Q: What is the target?

A: It is a protein from Natronococcus containing a DeoR-type helix-turn-helix domain. The sequence used here may be just one domain of it.

Q: These are the sequences.

Target: MHSELRVRRYTLWKRYILEGDTYSEVITELADEYEVTEDTIRNDLTTMEEWLPKLYRAREVHEASALLALQENRHRLQQMAGEAREAEALDLELRIRKELTRTLNREEELTPAVDFTPEQDRMGALLEEMDQS

Starting binder: SMSPAERRFLRQLYPLIRQLIKQILRDKRDDEALADASPEAKAASEERGKRIRRSLARQINRAYLRYLNA

Folding the sequences together gives this model.
Amino acid sequence: MHSELRVRRYTLWKRYILEGDTYSEVITELADEYEVTEDTIRNDLTTMEEWLPKLYRAREVHEASALLALQENRHRLQQMAGEAREAEALDLELRIRKELTRTLNREEELTPAVDFTPEQDRMGALLEEMDQS
Amino acid sequence: SMSPAERRFLRQLYPLIRQLIKQILRDKRDDEALADASPEAKAASEERGKRIRRSLARQINRAYLRYLNA
């Protein structure tokens, strides 16, 4: 997959699916941002079966997606551990913190393999925003 | 050369993508049908679509996490 094409399709996935932009907003804004026709963006959306599996299988996107998934899981486990501690459910808190440790170890295994970019920082923020809704 | 874990992931992923495409087509039809609707009706429709897309994305991410942990 061409890297520029991959970035556009990843951005589409992020904005439309994760950020929850409306159909009209994502079509207009991405067509303008990437200097393509609106039909090109509409085709990306309806052909997702052709490229999304490839995006998850690409090493760079696979590792970035894995890191973001692990970061989302870490954030939720941190929240759950705090709630368990406040409720004085200490056995539950211990189980949550054991899983938190496994997640942190996995994140550390992936961090050197992933280029840090502004897109990576935005994904973490968006996943936290999704949890607030 | 595809591992059993990767094959299992793709088997879970494709049905979820198909459900997501169905929702995308519904979002398109709703956007067109509600072009003249009140802001409140538009917002309600957009929020329902957003919830469904996020639910499917979470299912995809859970399937992906299972693949990573396999």

Where is the site?

A: The 70-residue minibinder lays two helices across a mostly helical surface. On the target, this takes in W13 and Y16 through S24, including a loop at G20, D21 and T22, and a second stretch from L45 to H62. All the structures and outcomes here are model predictions, not experimental results.

Q: Each mutant is made from the parent, the best design so far. How does L20F compare with the starting binder in affinity?

A: It is predicted to fall far short. L20, in the binder's first helix, nestles against target W13, I17 and M48. With phenylalanine there, the complex cannot be modelled reliably. The ring may be too bulky for a space that suits leucine.

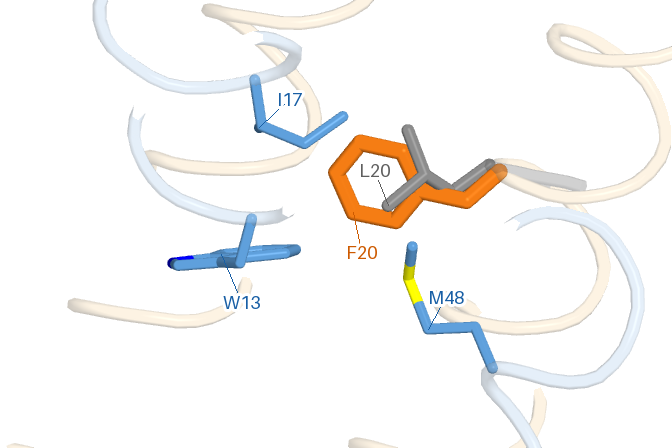
L20F laid onto the parent's pose, with the old side chain gray, the new one orange, and target W13, I17 and M48 blue. Here and below, any dashes link polar atoms that lie close in one sampled model; the text follows the consensus of the predictions, so the two can differ.

Q: Does R54I hold the target more tightly?

A: Seemingly not; its predicted grip loosens. R54, in the second helix, hydrogen-bonds to the backbone of target L18. Isoleucine loses that bond and only grazes target I17, L18 and G20. Its short, branched side chain may reach this surface poorly.

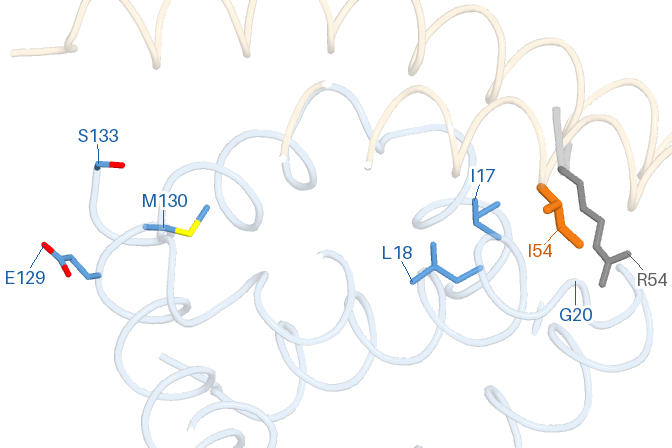
R54I with target residues including I17, L18 and G20.

Q: How does R53Y fare?

A: About equally, by prediction. R53, in the second helix, rests against target Y16 and hydrogen-bonds to the backbone of Y16 and D21. Tyrosine bonds to Y16 and lies against both it and target I17. Elsewhere, binder I21 leaves target M48, and binder D31 and R54 lose their bonds to target S24 and L18. The ring's packing may offset those losses, but the parent stays.

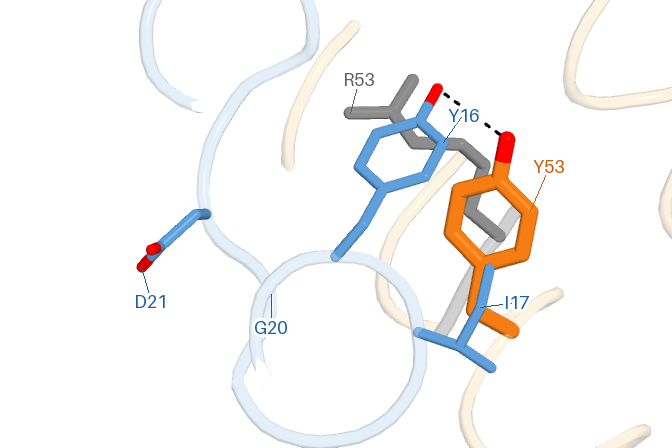
R53Y with target Y16, I17, G20 and D21.

Q: What's the likely effect of I24L?

A: A large predicted loss in binding. I24, in the first helix, sits against target Y16 and L45. Leucine keeps L45 but exchanges Y16 for Y23 and T46. Binder L68 gains target H62, while binder L20, I21 and N61 lose their contacts with target W13, M48 and Y56, respectively. The two isomers are similarly hydrophobic, so the position of the branch probably matters.

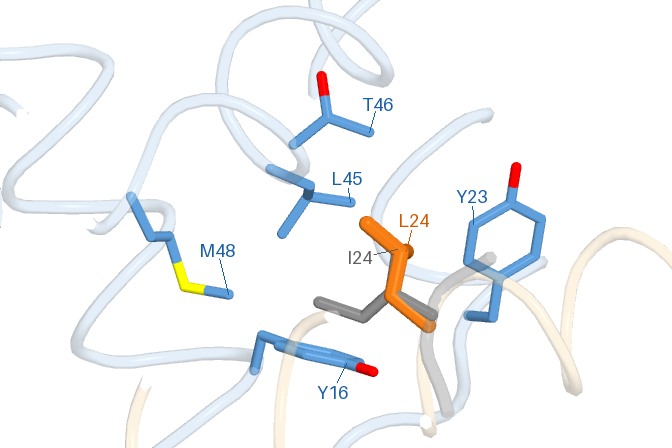
I24L with target Y16, Y23, L45, T46 and M48.

Q: How does A57G look for binding?

A: Promising: predicted binding improves, and this mutant becomes the parent. A57, in the second helix, touches target W13, whereas glycine only brushes W13, I17 and L18. The binder repositions. Its R53 gains a hydrogen bond to the backbone of target G20, and its R54 settles against target E19 and G20, though its I21 leaves target M48. Glycine usually costs helix stability, but removing the methyl may let this helix sit more favorably by the loop.

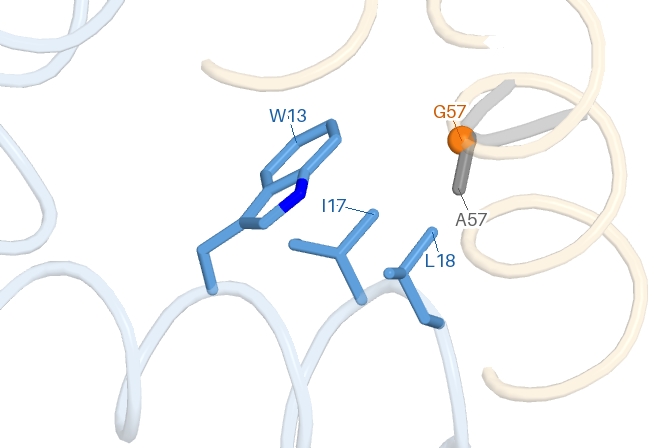
A57G with target W13, I17 and L18, the old binder laid onto the new pose.

Q: How does E46I compare with the A57G parent?

A: Its predicted affinity matches closely, so the parent stays. E46, in the second helix, leans on T22 in the target's loop. Isoleucine does the same from a somewhat different binder position, suggesting that this contact needs no negative charge.

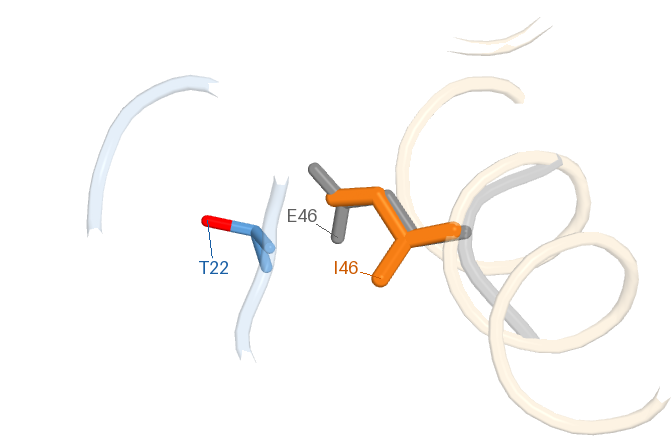
E46I with target T22, the old binder laid onto the new pose.

Q: Does L20H tighten the grip?

A: Seemingly not; the predicted grip is far looser. In this parent, L20 lies against target W13 and I17, and with histidine no dependable binding arrangement emerges. Like phenylalanine, it puts a rigid ring where leucine seems to fit, and it also brings polar atoms to a greasy patch.

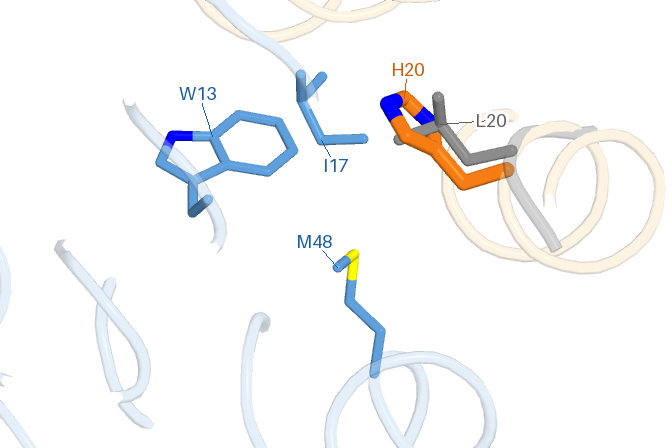
L20H laid onto the parent's pose, with target W13, I17 and M48.

Q: How does R54L fare against the target?

A: It is predicted to fare about equally, and is not kept. R54 now has hydrogen bonds to the backbone of target I17, through its own main chain, and L18, and it covers L18, E19 and G20. The binder shifts, and leucine retains only the packing against L18 and E19. Those bonds therefore seem dispensable here. Leucine may suit the helix better than isoleucine did, but the parents differ, so that comparison is uncertain.

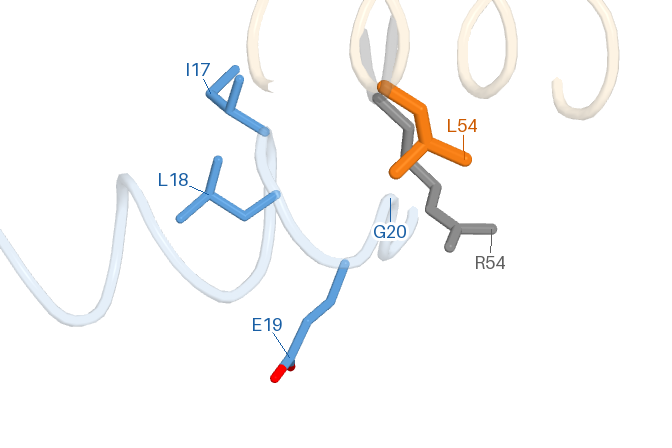
R54L with target I17, L18, E19 and G20.

Q: What is L13F likely to do?

A: The model expects a loss in binding. L13, in the first helix, meets target P53. Phenylalanine also reaches target L52 and Y56, but the binder moves, its Y14 losing target E49 and its I17 losing target P53. The larger side chain seems to gain contact at its neighbors' expense.

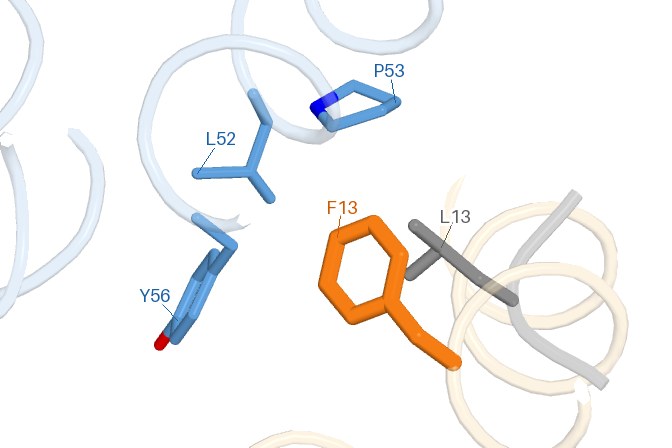
L13F with target L52, P53 and Y56.

Q: How does L25F look?

A: Unremarkable, with predicted binding unchanged, so it is not carried forward. L25, in the first helix, just skims target T46. Phenylalanine makes fuller contact as the binder adjusts, but covering a small polar residue at the interface's edge may offer little.

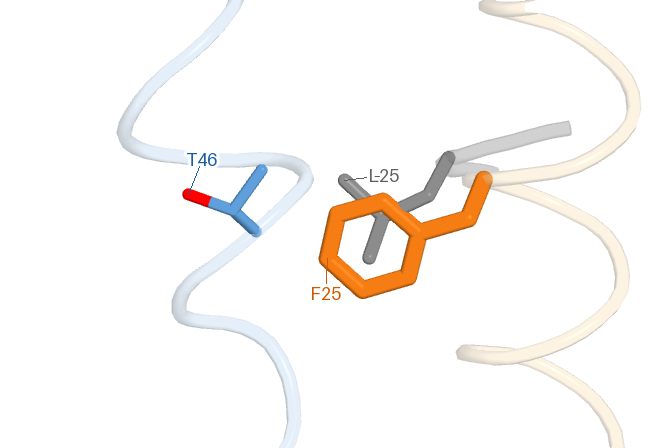
L25F with target T46.

Q: Where does E46Q stand relative to the parent?

A: It falls short in predicted affinity. Glutamine touches target T22 just as glutamate does, but the binder is displaced. Binder D31 gains a hydrogen bond to the backbone of target S24, and binder Y64 reaches target S65. Meanwhile, binder D27 and D31 come off target Y23, and binder R54 off target L18. Lost charge alone is an unlikely cause, since isoleucine is tolerated, and the local contact doesn't explain the result.

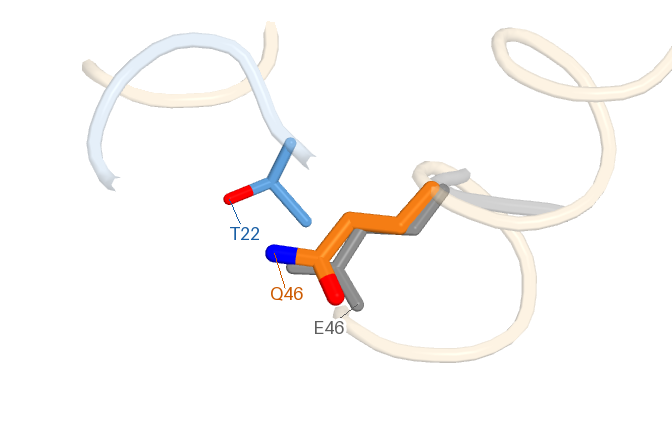
E46Q with target T22, the old binder laid onto the new pose.

Q: Does R54F hold on more tightly?

A: Seemingly not; its modelled grip stays similar, and arginine remains. Of arginine's contacts with target I17 through G20, phenylalanine keeps only the packing against L18. The binder moves, and its R53 loses the bond to target G20. Leucine and phenylalanine both sit against L18, which isoleucine only grazes, so that contact may be enough.

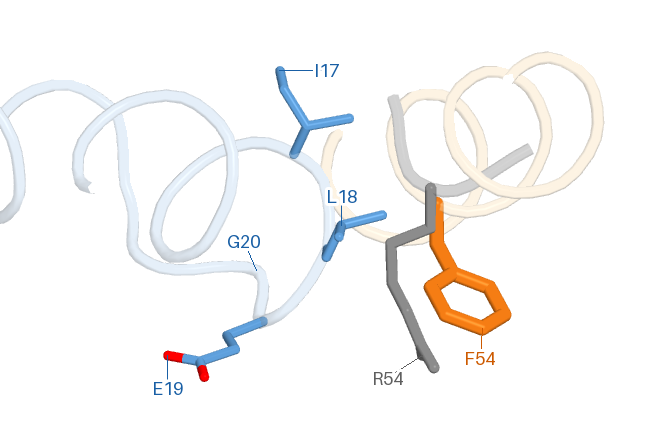
R54F with target I17, L18, E19 and G20.

Q: How does the R7M mutant fare?

A: About equally in the prediction, leaving the parent unchanged. Neither arginine nor methionine at this first-helix position makes lasting contact with the target. The binder's placement changes, but the side chain appears to contribute little.

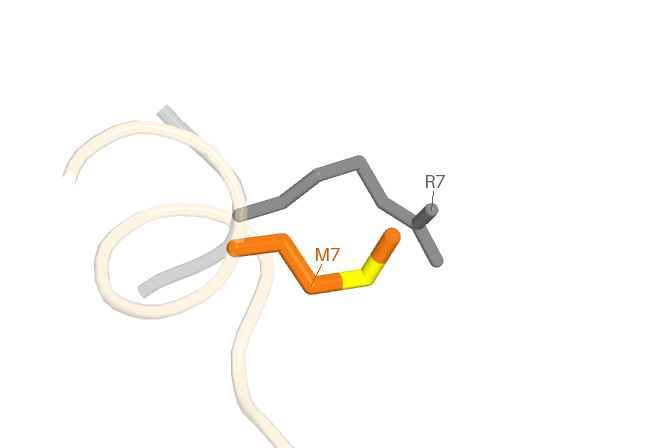
R7M, the old binder laid onto the new pose, with no target residue near enough to draw.

Q: What's the likely effect of E46A?

A: No real change in predicted binding, so E46 stays. The binder shifts, and alanine scarcely reaches target T22, where glutamate rests. That contact appears to be worth little, which leaves the glutamine result unexplained.

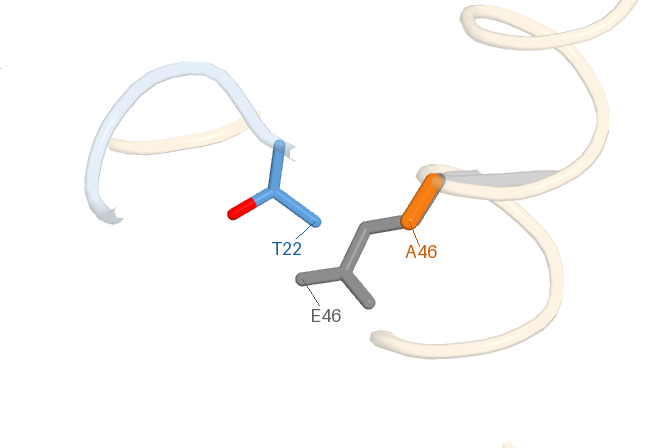
E46A with target T22, the old binder laid onto the new pose.

Q: How does I60V look for binding?

A: Promising: computed binding improves, and the new parent carries both A57G and I60V. I60, in the second helix, lies against target W13 and Y56. Valine keeps both partners with one carbon fewer while the binder resettles. A smaller hydrophobic side chain may fit these rings more comfortably, though the contacts alone don't show why.

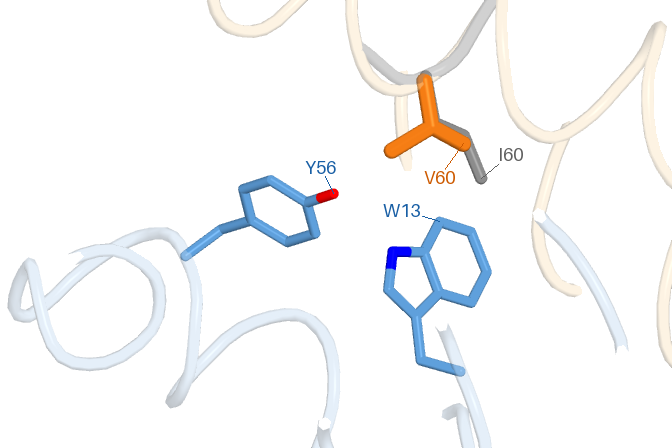
I60V with target W13 and Y56.

Q: How does K50R compare with this parent?

A: The two match closely in predicted affinity, and lysine is retained. K50, in the second helix, lies over G20 in the target's loop. Arginine keeps that contact and adds a hydrogen bond to the G20 backbone. Such a bond may merely replace one made with water.

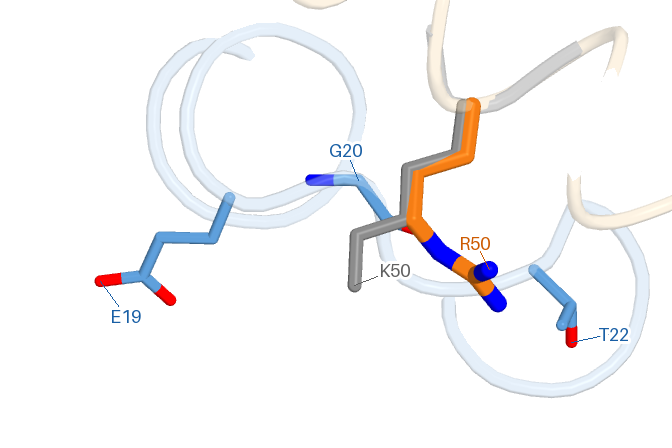
K50R with target E19, G20 and T22.

Q: Does Y64R bind more tightly?

A: Seemingly not; its predicted hold weakens sharply. Y64, late in the second helix, sits against target Y56 and H62. Arginine touches target Y56 and V61 and bonds to the Y56 backbone, but loses H62. Binder Y14 and L68 also pick up target L127 and A58, respectively. These additions apparently cannot replace an aromatic ring set against the target's own rings.

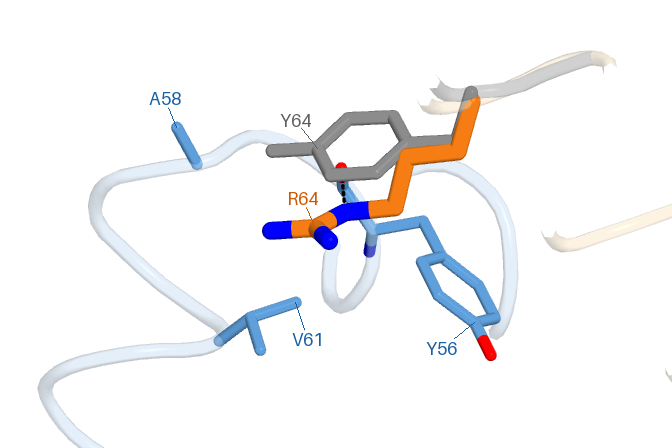
Y64R with target Y56, A58 and V61, the old binder laid onto the new pose.

Q: How does F9M fare?

A: It is predicted to fare worse. F9, early in the first helix, rests against target Y56, while methionine finds no stable partner. The binder moves, bringing its L10 to target L126 and its R11 and Y14 to target M130, outside the original site. A flexible hydrophobic chain seems a poor substitute for the ring.

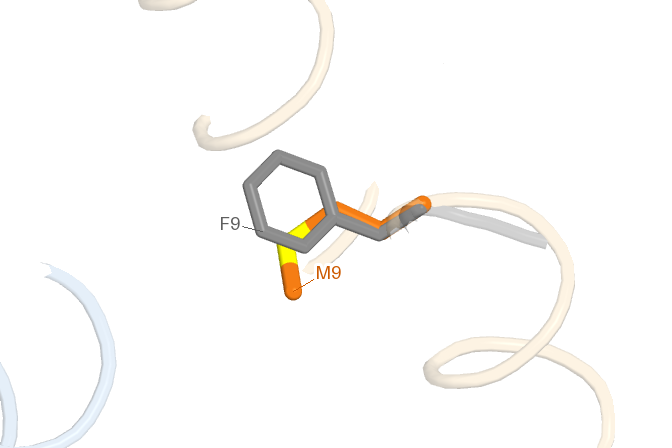
F9M, the old binder laid onto the new pose, with no target residue near enough to draw.

Q: And the likely effect of F9D?

A: A large loss in predicted binding. With aspartate replacing the ring that meets target Y56, the model finds no trustworthy placement for the binder. Like methionine, aspartate probably cannot supply that packing, and it also puts a charge where there was a hydrophobic contact.

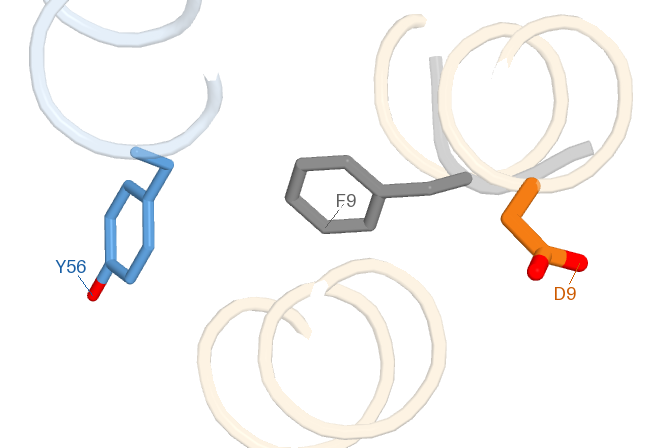
F9D laid onto the parent's pose, with target Y56.

Q: Which design is best overall?

A: The one combining A57G and I60V. It is predicted to bind far better than the starting binder, and its interface is modelled with confidence.

Its sequence: SMSPAERRFLRQLYPLIRQLIKQILRDKRDDEALADASPEAKAASEERGKRIRRSLGRQVNRAYLRYLNA

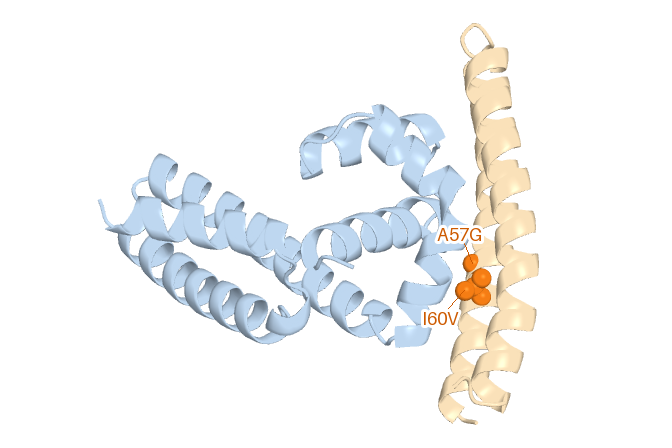
The final complex, with the target pale blue, the binder pale orange, and the mutated positions shown as orange spheres.

Q: What does this target want from a binder?

A: The predictions favor closely fitted hydrophobic side chains on the first helix: L20 against target W13 and I17, I24 against target Y16 and L45, and L13 against target P53. They also favor aromatic rings at binder 9 and 64 beside target Y56, and small residues, G57 and V60, where the second helix passes target W13.

Other contacts persist but are untested by mutation. Binder Y14 and I17 cover the region around target E49 and P53, binder E6 and R18 form salt bridges with target R57 and E49, and binder D27 and N61 hydrogen-bond to target Y16 and Y56.

Binder positions 7, 25, 46, 50, 53 and 54 accept some substitutions without predicted gain, although glutamine at 46 is disfavored, as is isoleucine at 54 in the starting binder. Above all, the predictions argue against rings at 13 or 20, leucine at 24, and giving up the rings at 9 and 64.